The target is thioredoxin from Clostridia: MAITHLKTSEFDQAVNAGEDLVVVDFFATWCGPCKMLSPVVERMAETYKDVHFYKVDIDEEPELAERFRVMSVPTLIYLKKGQVLDKSIGVVSPAEMENTINKLK

The starting design is a 90-residue minibinder: SELEDDLEEYFFAQPLAKFMYEMFREAARKTESPKKRRQLLELAEDTKKFKDETKEIFRRGEFKSLKDLVREMFRVLNQHWAEYLEIMEQ

The site takes in the target's active-site segment, Trp30 to Pro33, and runs along the helix bearing Met36, Val40 and Arg43. Beside these lie the loop around Val73 and the stretch from Gly90 to Ala95, where another loop turns into a helix. The binder meets this surface with its first and third helices. All structures and changes in binding described here are computed, and none is measured.

The first step is E9Y, in the binder's first helix. Glu9 lies against target Ser93, Pro94 and Ala95, and hydrogen-bonds to Ser93 and the Ala95 backbone. The E9Y mutant is predicted to bind far less avidly than the starting design, which remains the incumbent. No reliable bound arrangement emerges, so the tyrosine's contacts are unknown. A bulky ring may fit poorly here and be unable to reproduce the glutamate's hydrogen bonds.

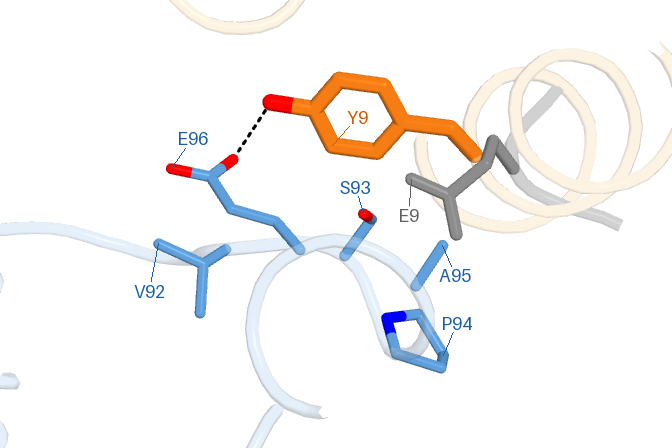
E9Y is shown with the old side chain in gray, the new one in orange, and target residues Val92 to Glu96 in blue. In every panel, a dashed line is a polar contact in that particular model; only those that persist from model to model count as bonds in the text.

N78W alters the third helix, where Asn78 rests on target Gly90 and hydrogen-bonds to the backbone of Val91. According to the prediction, the edit makes the binder much worse at holding the target, and it is dropped. This variant cannot be placed on the target with confidence either. The helix probably passes too close to the loop to admit an indole, and the amide that bonded to the backbone is gone.

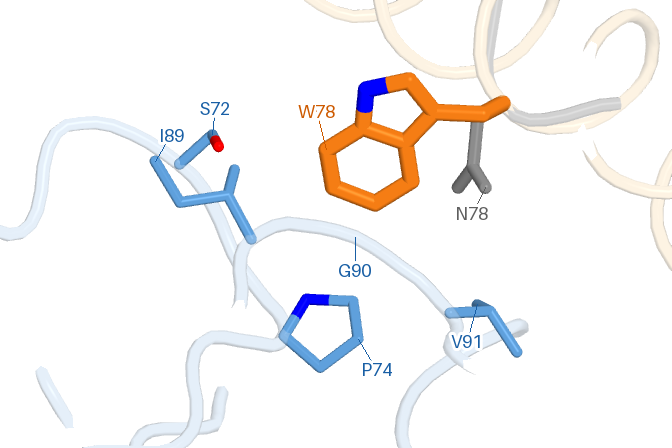
N78W is overlaid on the earlier design's pose, near target Ser72, Pro74, Gly90 and Val91.

E9V replaces the binder's glutamate at target Ser93, Pro94 and Ala95 with a short, branched hydrocarbon. With this edit, the binder's modelled hold on the target loosens, and the incumbent stands. Val9 touches only Ser93. Its side chain cannot form hydrogen bonds, which suggests that a compact residue is not enough here without a polar group.

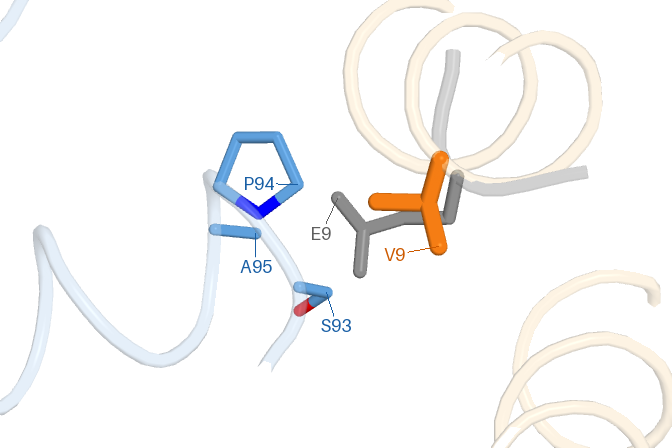
E9V is shown beside target Ser93, Pro94 and Ala95.

E9S exchanges the same glutamate, with its bonds to target Ser93 and Ala95, for a small hydroxyl side chain. Upon this edit, the complex is expected to form more readily, and the variant becomes the incumbent. Ser9 keeps only the hydrogen bond to the Ala95 backbone. Nearby, binder Glu8 now lies against target Pro94, and binder Asp5 comes close to the like charge of target Glu98. Serine seems to supply the useful bond with little bulk, perhaps letting the helix settle closer.

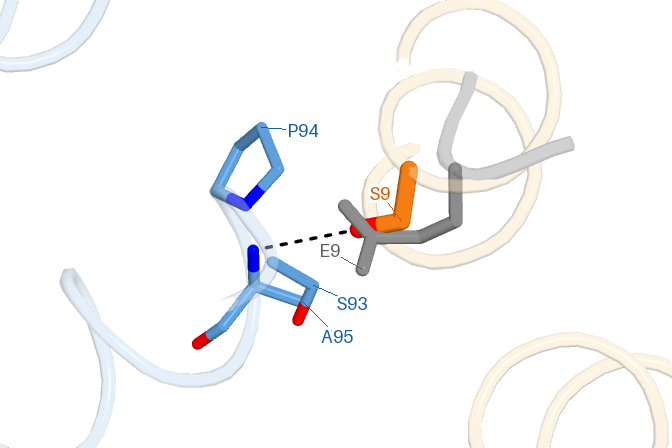
E9S is shown with target Ser93, Pro94 and Ala95.

The next step, D5R, reverses the charge of that binder aspartate near target Glu98. The D5R mutant is predicted to bind more avidly than the incumbent, and the edit is carried forward with E9S. Arg5 leans on target Ala95. Relief of the repulsion between two carboxylates is a likely reason, and the longer side chain may add useful packing.

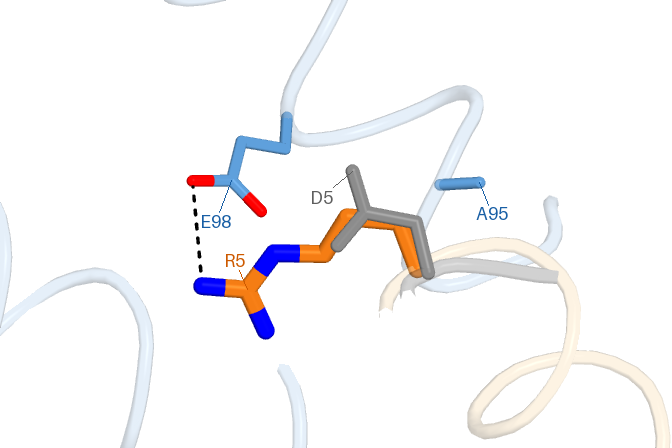
D5R is shown near target Ala95 and Glu98.

F12D puts an acid in place of binder Phe12, whose ring sits among target Met36, Leu37, Val40, Val91 and Pro94. The prediction has the binder becoming far worse at holding the target, so Phe12 stays. There is no trustworthy bound structure from which to read new contacts. Aspartate would presumably leave this hydrophobic pocket underfilled, and burying its charge would mean shedding water for little return.

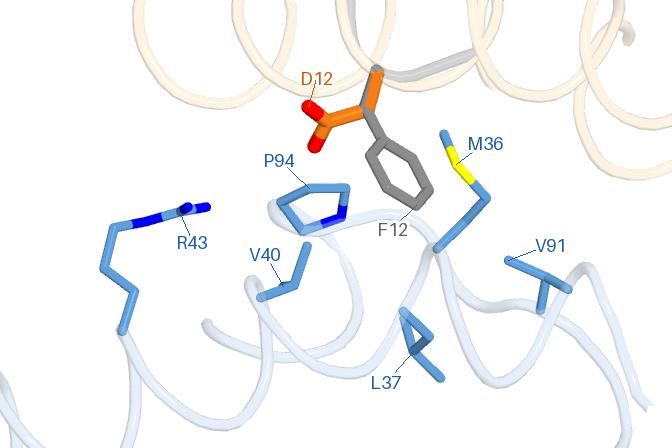
F12D is overlaid on the earlier design's pose, among target Met36, Leu37, Val40, Arg43, Val91 and Pro94.

L85F enlarges binder Leu85, which touches target Trp30 from late in the third helix. With L85F, the computed hold on the target loosens, and leucine is retained. Phe85 still touches Trp30, so the contacts do not explain the loss.

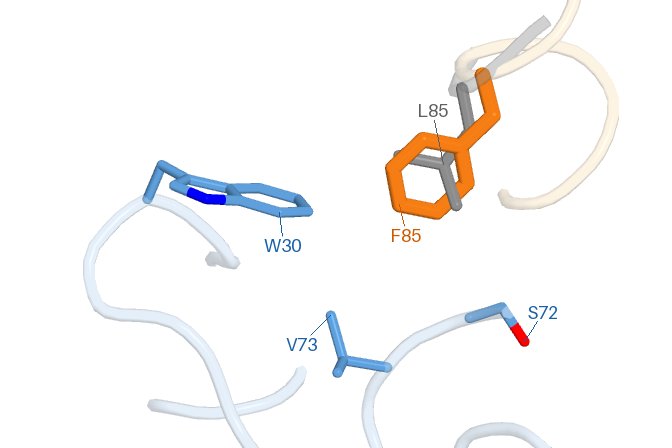
L85F is shown beside target Trp30, Ser72 and Val73.

F19V trims Phe19 in the binder's first helix, where it covers target Gly32 and Met36. Upon F19V, the complex is predicted to form more readily, and the edit joins the incumbent. Val19 reaches both of the same residues, and binder Pro15 now meets Met36 as well. The ring may have been larger than this spot needs, holding the neighboring turn of helix away from the target.

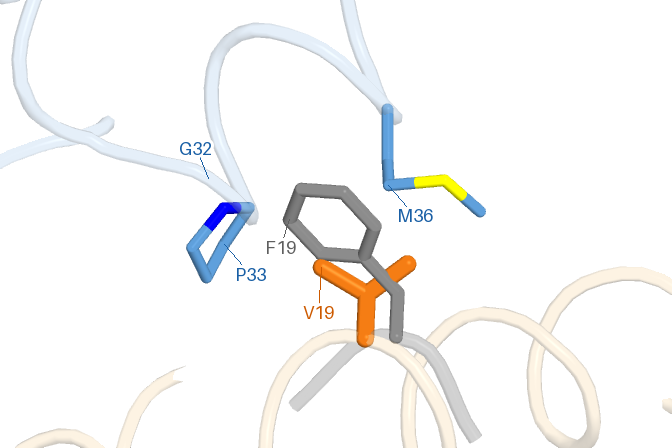
F19V is shown against target Gly32, Pro33 and Met36.

E8K reverses the charge of binder Glu8, which forms a salt bridge with target Arg43. The E8K mutant is expected to bind less avidly than the incumbent and is set aside. Lys8 finds no lasting partner on the target. Loss of the salt bridge is the simplest explanation, since a positive side chain would tend to turn away from the arginine.

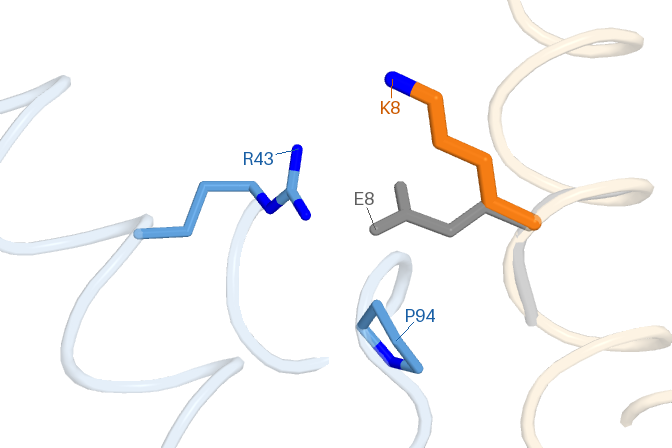
E8K is shown with target Arg43 and Pro94.

F12Y adds a hydroxyl to the binder ring that occupies the target pocket of Met36, Leu37, Val40, Val91 and Pro94. According to the prediction, it leaves the binder about as good at holding the target, and the incumbent keeps phenylalanine. Tyr12 still presses against Met36, Val40 and Pro94 and hydrogen-bonds to the backbone of Met36 and Leu37, but no longer touches Val91. The new bonds may roughly repay the lost packing and the cost of burying a hydroxyl.

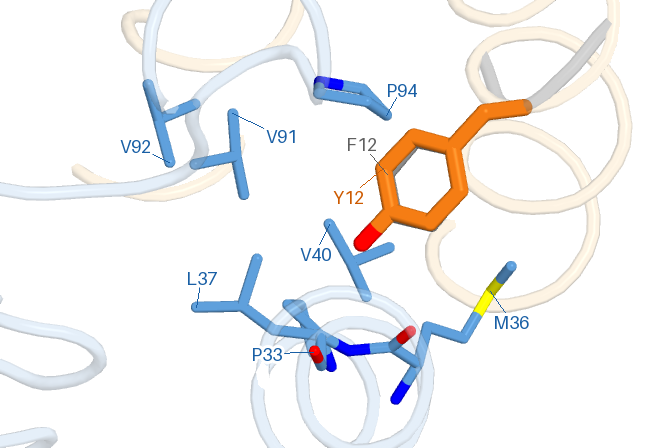
F12Y is shown among target residues including Met36, Leu37, Val40, Val91 and Pro94.

F12R replaces the ring in that same pocket with a long, positively charged side chain. With F12R, the binder's predicted hold loosens greatly, and the edit is discarded. Of the pocket residues, Arg12 touches only Val40, and its charge lies near that of target Arg43. Binder Pro15 also loses contact with target Met36. Taken with the aspartate and tyrosine results, this suggests that the pocket suits a neutral aromatic ring and tolerates neither charge.

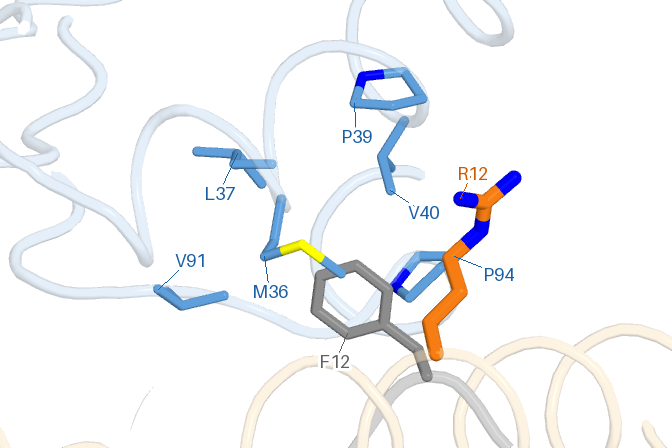
F12R is shown among target Met36, Leu37, Pro39, Val40, Val91 and Pro94.

N78S shortens binder Asn78, which in the incumbent lies against target Gly90 and Val91 and bonds to the Val91 backbone. Upon N78S, the complex is expected to form less readily, so asparagine stays. Ser78 preserves the hydrogen bond but gives up the packing, while target Val91 loses contact with binder Phe12 and gains it with binder Trp81. The bond alone appears insufficient. Asparagine probably fills a gap that serine leaves open and tryptophan overfills.

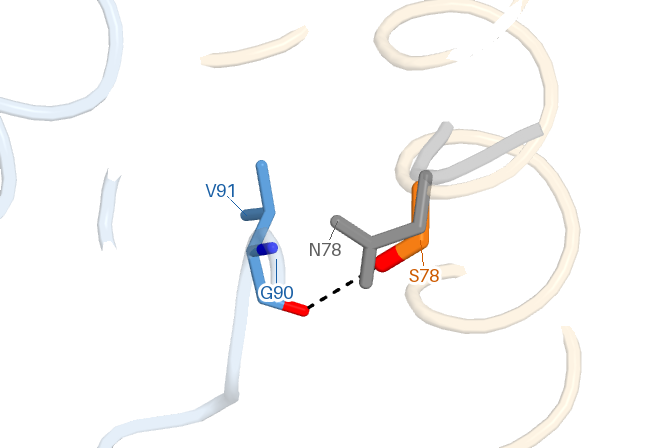
N78S is shown beside target Gly90 and Val91.

W81S removes the indole of binder Trp81, which rests on target Cys31 and Pro33 and hydrogen-bonds to the backbone of Val73. The W81S mutant is predicted to bind far less avidly than the incumbent and is not kept. Ser81 makes no persistent contact, and binder Met23 and Leu85 come away from target Gly32 and Trp30, respectively. A new salt bridge between binder Arg5 and target Glu98 does not make up the difference. The tryptophan likely anchors this whole end of the interface.

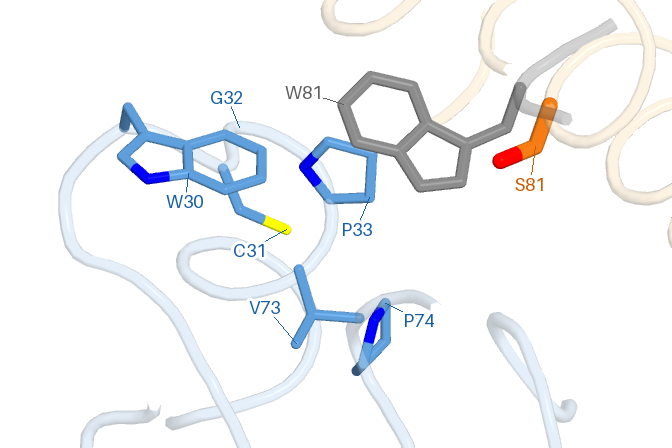
W81S is shown with target Trp30 to Pro33, Val73 and Pro74.

R5L takes the charge off binder position 5, where arginine lies along target Ala95 and Glu98. In the prediction, the binder is not appreciably better or worse at holding the target, and Arg5 remains. Leu5 touches the same two residues. The earlier gain from D5R therefore probably owes more to removing the aspartate, or to added packing, than to a positive charge.

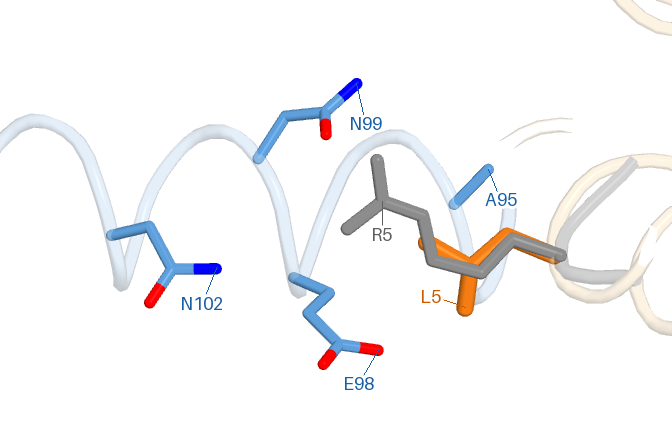
R5L is shown near target Ala95, Glu98, Asn99 and Asn102.

M23Q swaps binder Met23, which touches target Gly32 from the first helix, for an amide of similar length. With M23Q, the modelled hold on the target tightens, and this variant becomes the incumbent. Gln23 hydrogen-bonds to the backbone of target Trp30 and Gly32. Glycine leaves the main chain exposed here, and an amide can likely make better use of those polar groups than a thioether can.

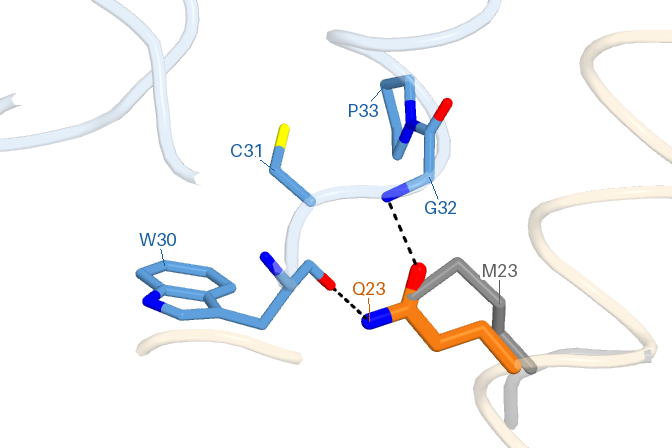
M23Q is shown beside target Trp30, Cys31, Gly32 and Pro33.

E89R reverses a charge at the end of the binder's third helix, where Glu89 has no consistent contact with the target. Upon E89R, the complex is predicted to form about as readily, and the incumbent is unchanged. Arg89 reaches the backbone of target Met71 with a hydrogen bond. A bond made by a flexible side chain at the rim, in competition with water, may be worth little.

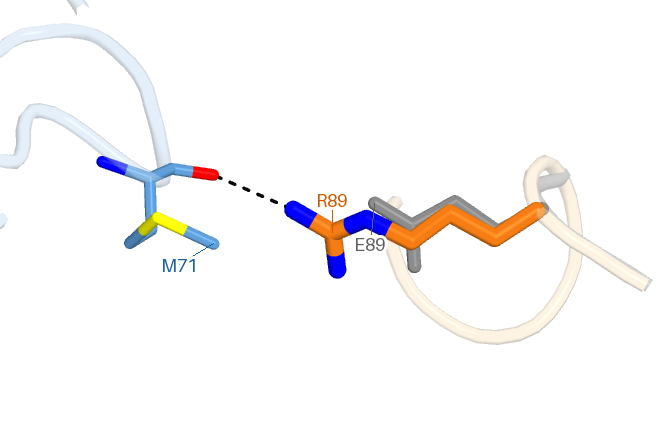
E89R is shown with target Met71.

The best design overall carries D5R, E9S, F19V and M23Q. It is predicted to bind far better than the starting design, and its interface is modelled with confidence.

Its sequence is: SELERDLESYFFAQPLAKVMYEQFREAARKTESPKKRRQLLELAEDTKKFKDETKEIFRRGEFKSLKDLVREMFRVLNQHWAEYLEIMEQ

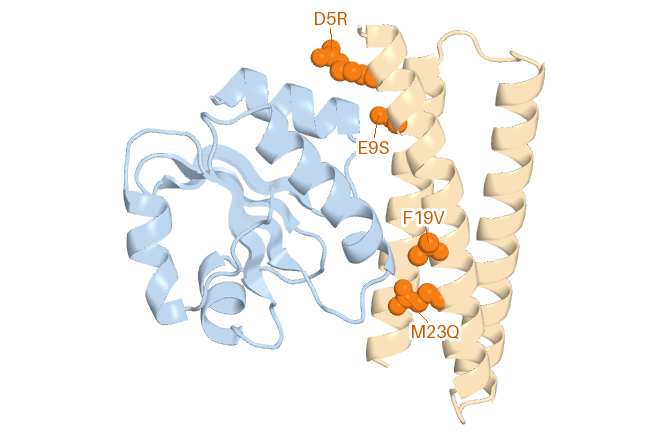
The final complex is shown with the target in pale blue, the binder in pale orange, and the side chains that differ from the start as orange spheres.

The predictions favor a binder built around two aromatic anchors. Position 12 needs a neutral ring, phenylalanine or tyrosine, in the target pocket around Met36, Val40 and Pro94. Position 81 favors a tryptophan that covers target Cys31 and Pro33 and bonds to the Val73 backbone. Around these, the preferred side chains are polar and sized to meet exposed target backbone: serine at 9 for Ala95, glutamine at 23 for Trp30 and Gly32, and asparagine at 78 for Val91. Valine at 19 and leucine at 85 each fare better than phenylalanine. Glutamate at 8 pairs with target Arg43, while arginine and leucine serve about equally at 5, as do glutamate and arginine at 89.

The predictions weigh most heavily against a charge at binder position 12, a large ring at 9 or 78, and loss of the indole at 81. They also disfavor aspartate at 5 beside target Glu98, lysine at 8, valine at 9 and serine at 78.